Mutations in a nanobody directed at a YgiT-type zinc finger domain protein

The target is a YgiT-type zinc finger domain protein from Pseudomonadota.

Target sequence: MQKCEICGGREFRQEEVDDVFRVGSRYVLVEHIPATVCVQCGERSFDAATAESLRKRLNEGEQRSARKVELEVFAY

Starting nanobody, numbered sequentially along the chain: EVQLVESGGGLVQTGDSLRLSCAASGSVFALLAYAWFRQAPGKQRELVARVGSDDSTYYADFAKVRFTISRDTAKQTVYLQMSSLRPEDTAVYYCAVKVGFERYWGQGTQVTVSS

Co-folded model of the target and the binder:
Amino acid sequence: MQKCEICGGREFRQEEVDDVFRVGSRYVLVEHIPATVCVQCGERSFDAATAESLRKRLNEGEQRSARKVELEVFAY
Amino acid sequence: EVQLVESGGGLVQTGDSLRLSCAASGSVFALLAYAWFRQAPGKQRELVARVGSDDSTYYADFAKVRFTISRDTAKQTVYLQMSSLRPEDTAVYYCAVKVGFERYWGQGTQVTVSS
Repeated sequence: MQKCEICGGREFRQEEVDDVFRVGSRYVLVEHIPATVCVQCGERSFDAATAESLRKRLNEGEQRSARKVELEVFAY
Repeated sequence: EVQLVESGGGLVQTGDSLRLSCAASGSVFALLAYAWFRQAPGKQRELVARVGSDDSTYYADFAKVRFTISRDTAKQTVYLQMSSLRPEDTAVYYCAVKVGFERYWGQGTQVTVSS
């Protein structure tokens, strides 16, 4: 029986998520990734095919269609 | 590079409160999910609490009433407020962050609760 590796929960939901990956010195946001999400704690996981596709695409360097955003951090 | 530094641990008595801090570095603090874990001698590391980038929280059963996780994006710091401490809370407490496929850990801060 599958259990969440972090909280031990046994209920999962399939949904698309956005997530951040580190590629060398850069952070890359990837949108709409198919994921399994623990209903209890929100921990997400990717199946082997999705993980392999992500690793290949991220290792190909900057995507031609990618857009870039800057994040400002300031105290109010 | 995300780096995590925990502080605030120490020796306290049963019933005391402590606040742990986790200073995080990196340009994407607000986009990441953070968690506190703990590990007592001879036991497996276990989740205490998690806060998502949307400020949603999850707590392990033992922590739901007595502990609170929070974050301050301006200070890039994650907190664990612990109240009504008990000897069984004695452990090294670790801050963690997940980036992509990997989880990164601080060095930990020792909390010891005497009876």

Nothing here has been measured: all structures and effects on binding are computed predictions.

Mutant 1. K98D replaces a CDR3 lysine that forms a salt bridge with target E43 and a hydrogen bond to the backbone of target R44. The mutation is predicted to impair binding severely, and the starting design remains the parent sequence. No reliable complex is modelled, probably because aspartate cannot donate the hydrogen bond and brings a negative charge near E43.

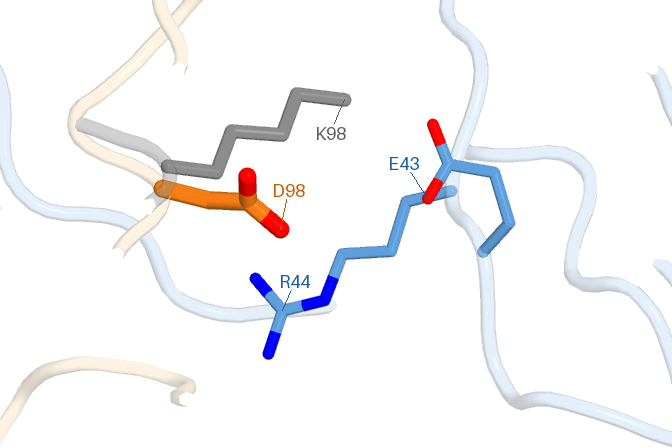
K98D beside target E43 and R44, with the old side chain in gray, the new one in orange and target residues in blue. Each close-up shows one of several predicted models, with close polar atoms joined by dashes; the discussion ignores those that don't recur across predictions.

Mutant 2. Y58T removes a CDR2 tyrosine that lies against target C7, Q40 and C41 and hydrogen-bonds to Q40. The calculation strongly disfavors it, and it is dropped. The binding mode becomes uncertain. Threonine retains a hydroxyl but is likely too short to cover these loop residues or reach Q40.

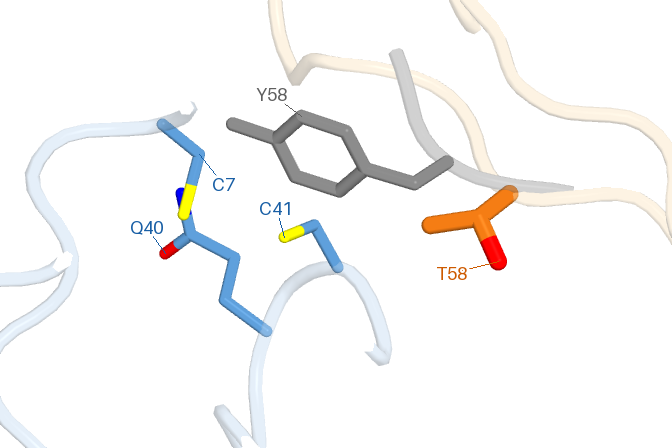
Y58T with target C7, Q40 and C41.

Mutant 3. V99I lengthens a CDR3 side chain that only grazes target V20, R22 and Y27. It is predicted to improve binding, and the mutant becomes the parent sequence. I99 packs against target F21 and Y27, suggesting that the extra carbon closes a gap beside these aromatic rings.

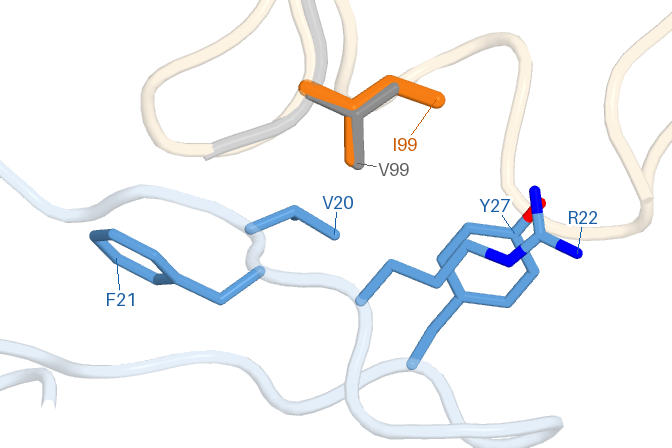
V99I with target V20, F21, R22 and Y27.

Mutant 4. Y58W, F101Y and R103Q are combined. Y58 covers target C7, Q40 and C41, while in CDR3, F101 nestles among target F21, F46, A51, L54 and R55, and R103 pairs with target E43. This mutant is expected to be a much weaker binder and is discarded. It has no dependable placement on the target. A bulkier ring at 58, a hydroxyl in a largely nonpolar site and the loss of a positive charge could each contribute.

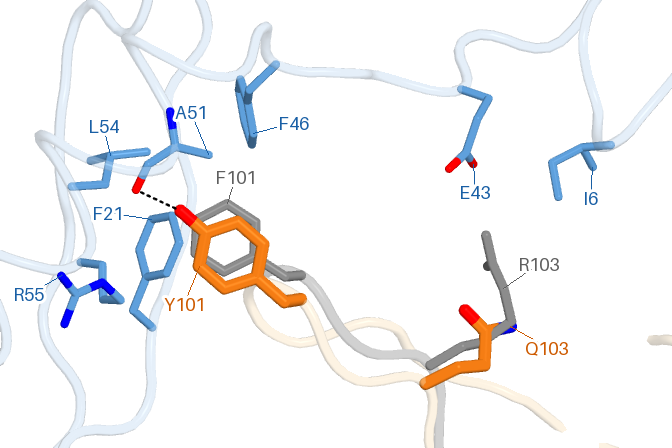
F101Y and R103Q with target I6, F21, E43, F46, A51, L54 and R55.

Mutant 5. F101M exchanges the ring that contacts target F21, F46, A51, L54 and R55 for a flexible, sulfur-containing chain. The mutation is predicted to be harmless but offers no gain, so the parent sequence stands. M101 still packs against F21, F46 and A51, which suggests that nonpolar bulk matters more here than aromaticity.

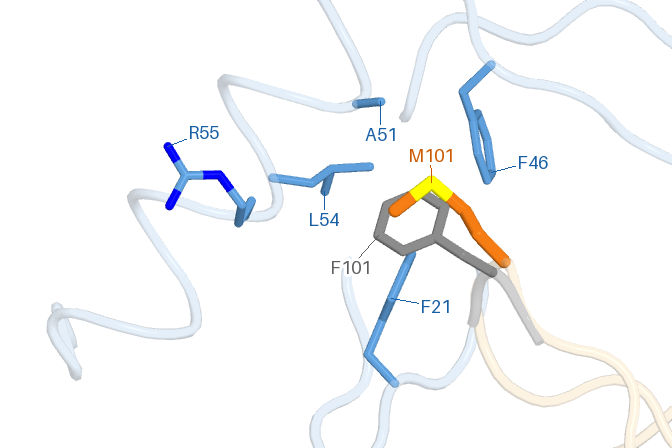
F101M with target F21, F46, A51, L54 and R55.

Mutant 6. S27N, S53E and Y58D are introduced together. Binder S27 in CDR1 brushes target Y27, L71 and V73, S53 in CDR2 lightly touches target R44, and Y58 rests on target C7, Q40 and C41. The set is expected to hurt binding badly and is not kept. No convincing complex emerges. Given mutant 2, losing the tyrosine may be explanation enough, and the effects of the other mutations cannot be separated.

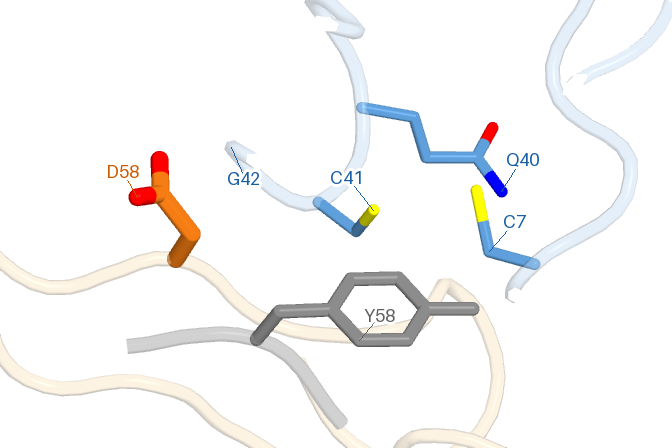
Y58D with target C7, Q40, C41 and G42.

Mutant 7. G26V adds a side chain at a CDR1 position with no consistent target contact. The calculation favors it, and it joins V99I in the parent sequence. V26 packs against target Y27, probably extending the nonpolar cover that binder V28 and I99 already give that ring.

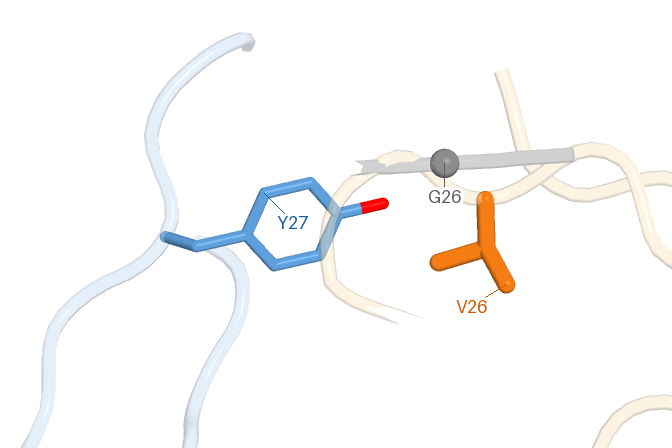
G26V with target Y27.

Mutant 8. S27V alters the next CDR1 residue, which now makes only glancing contact with target Y27. Binding is predicted to be impaired, and the serine stays. V27 merely brushes target V73, while binder R50 in CDR2 loses its salt bridge with target E43 and its hydrogen bond to the backbone of target G42. These losses may account for the result, though the local contacts do not explain how they arise.

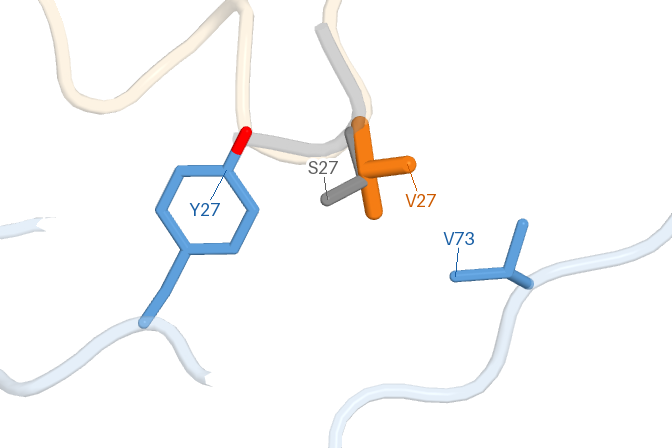
S27V with target Y27 and V73.

Mutant 9. F29I changes a CDR1 residue that does not regularly touch the target. It is expected neither to help nor to hurt, and the parent sequence is unchanged. I29 also stays clear of the target, which likely explains the tolerance. Binder R50 gains packing against target C41, without evident benefit.

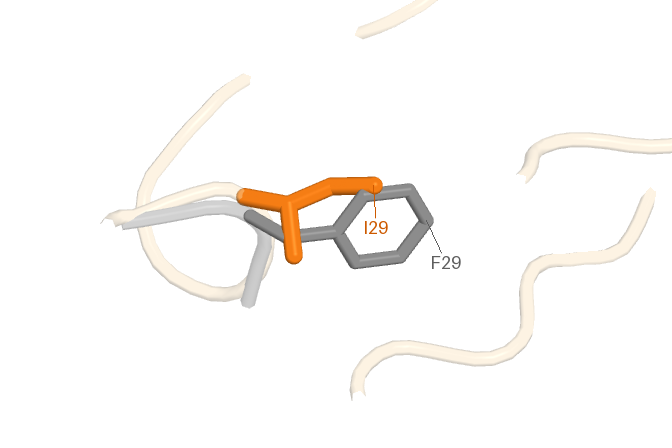
F29I, with no target residue near enough to be drawn.

Mutant 10. F101M is tried again, now alongside V26, with the phenylalanine still contacting target F21, F46, A51, L54 and R55. The calculation is again indifferent, and the mutant is not adopted. M101 retains all of these partners except R55, and binder K98 gains packing against target E43. Methionine appears to fill the site about as well as the ring.

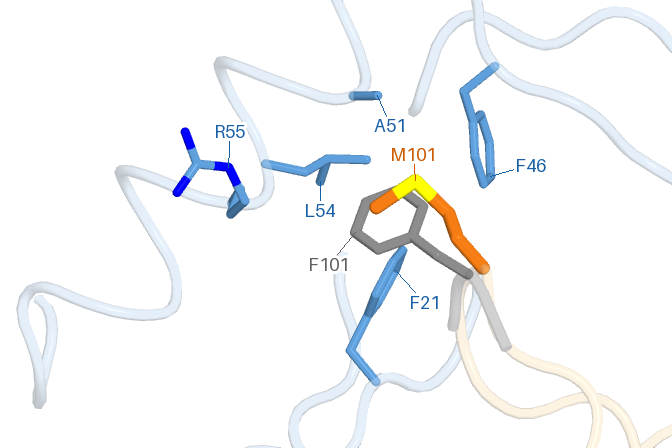
F101M with target F21, F46, A51, L54 and R55.

Mutant 11. I99M puts a longer, unbranched side chain in place of the isoleucine lying against target F21 and Y27. It is predicted to be harmful, so I99 is retained. M99 contacts target V20, R22 and Y27 but leaves F21. Binder G100 gains a backbone hydrogen bond to target D19, while R50 loses its salt bridge with target E43. Shape seems to matter, with isoleucine reaching F21 where neither valine nor methionine does.

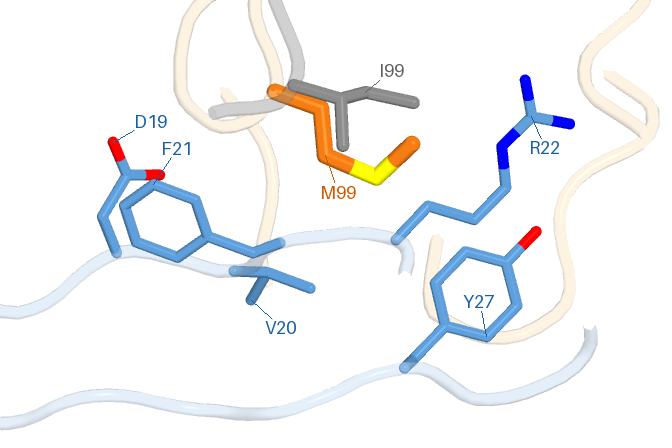
I99M with target D19, V20, F21, R22 and Y27.

Mutant 12. F29I, S53N and F101M are combined. Neither F29 nor S53 has a lasting target contact in the parent sequence, whereas F101 sits among target F21, F46, A51, L54 and R55. The mutant is expected to be a stronger binder, and all three mutations are carried forward. N53 hydrogen-bonds to target D19 and packs against target R44, I29 remains off the interface, and M101 contacts only F46 and A51. Since F29I and F101M are each neutral alone, the longer reach of asparagine is a plausible source of the gain, but S53N is not tested by itself.

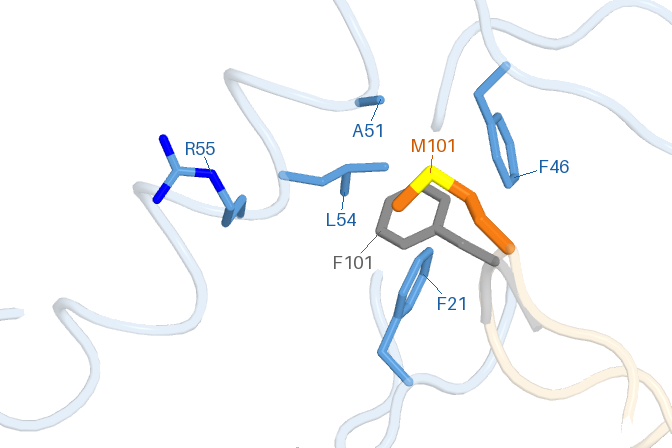
F101M with target F21, F46, A51, L54 and R55.

Mutant 13. G100D replaces a CDR3 glycine whose backbone hydrogen-bonds to the backbone of target V20. A large loss of binding is predicted, and the glycine is kept. The model finds no trustworthy arrangement of the two chains. Close pairing with the target strand may leave little room for a side chain, and nearby target D19 could also repel the aspartate.

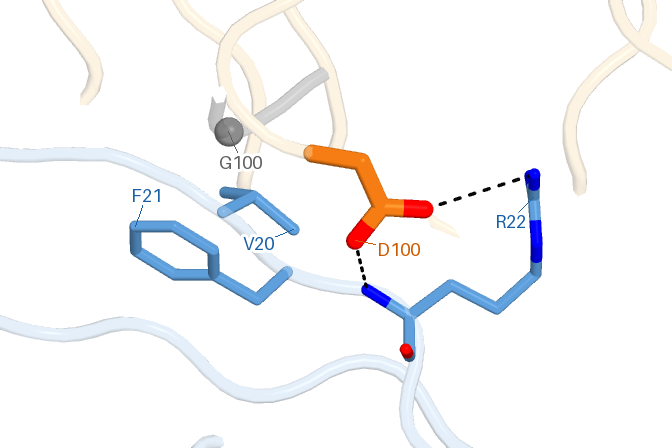
G100D with target V20, F21 and R22.

Mutant 14. V26G, Y58H and I99L affect the valine on target Y27, the tyrosine on target C7, Q40 and C41, and the isoleucine on target F21 and Y27. The combination is heavily disfavored by the calculation and is set aside. Its binding mode is unresolved. It reverses a mutation predicted to be helpful, shrinks the ring at 58 and moves the branch point at 99, so no single cause can be assigned.

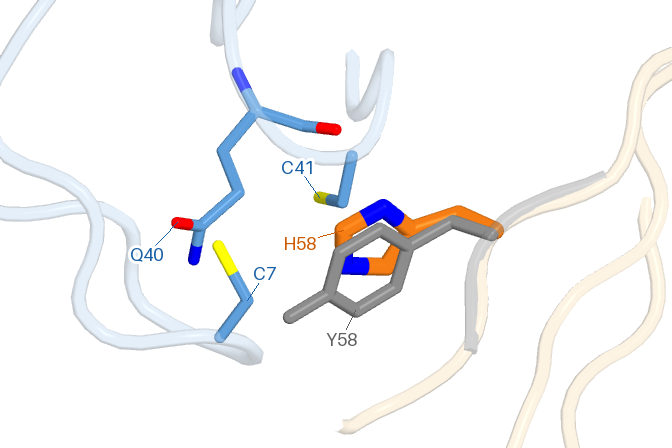
Y58H, laid onto the earlier design's pose, with target C7, Q40 and C41.

Mutant 15. Y58L substitutes an aliphatic side chain for the tyrosine that covers target C7, Q40 and C41 and hydrogen-bonds to Q40. It is expected to hurt binding greatly, leaving the parent sequence as it is. No credible complex is obtained. Neither leucine's nonpolar bulk nor threonine's hydroxyl suffices, suggesting that the site needs tyrosine's particular combination of flat ring and distant hydroxyl.

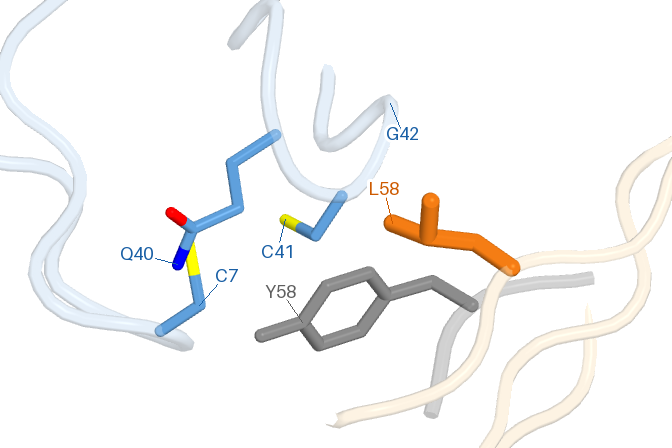
Y58L with target C7, Q40, C41 and G42.

Mutant 16. V26L, G100A and R103T change residues that respectively pack against target Y27, pair with the backbone of target V20 and form a salt bridge with target E43. Together they are predicted to be very harmful and are not retained. The nanobody cannot be placed with confidence. Crowding at 100 would agree with mutant 13, but the lost charge at 103 or the larger residue at 26 could also be responsible.

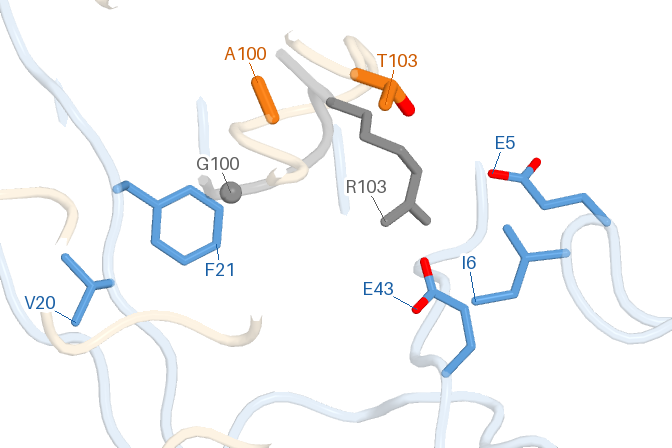
G100A and R103T, laid onto the earlier design's pose, with target E5, I6, V20, F21 and E43.

The best design overall is mutant 12, which carries G26V, F29I, S53N, V99I and F101M. It has a confidently modelled interface and is expected to be a much stronger binder than the starting nanobody.

Final sequence: EVQLVESGGGLVQTGDSLRLSCAASVSVIALLAYAWFRQAPGKQRELVARVGNDDSTYYADFAKVRFTISRDTAKQTVYLQMSSLRPEDTAVYYCAVKIGMERYWGQGTQVTVSS

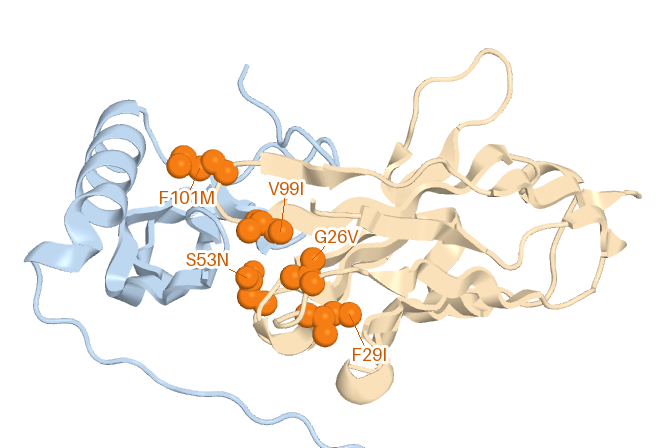
The final complex, with the target in pale blue, the binder in pale orange and the side chains that differ from the start as orange spheres.

For this target, the predictions favor a binder with tyrosine at 58 against target C7, Q40 and C41, glycine at 100 pairing with the backbone of target V20, and positive charge around target E43. That charge comes from binder K98, R50 and R103, although only K98 is tested in isolation. Branched nonpolar side chains are favored on the target's aromatic rings, with valine at 26 on Y27 and isoleucine at 99 on both F21 and Y27. Position 101 accepts phenylalanine or methionine against target F46 and A51, and asparagine at 53 may add a useful hydrogen bond to target D19. Binder F37 and L47 on target I6, L31 and L32 on target V20, and E1 paired with target R22 also contribute to the modelled interface but are never varied. The calculations argue against replacing Y58, placing aspartate at 98 or 100, and using valine at 27 or methionine at 99.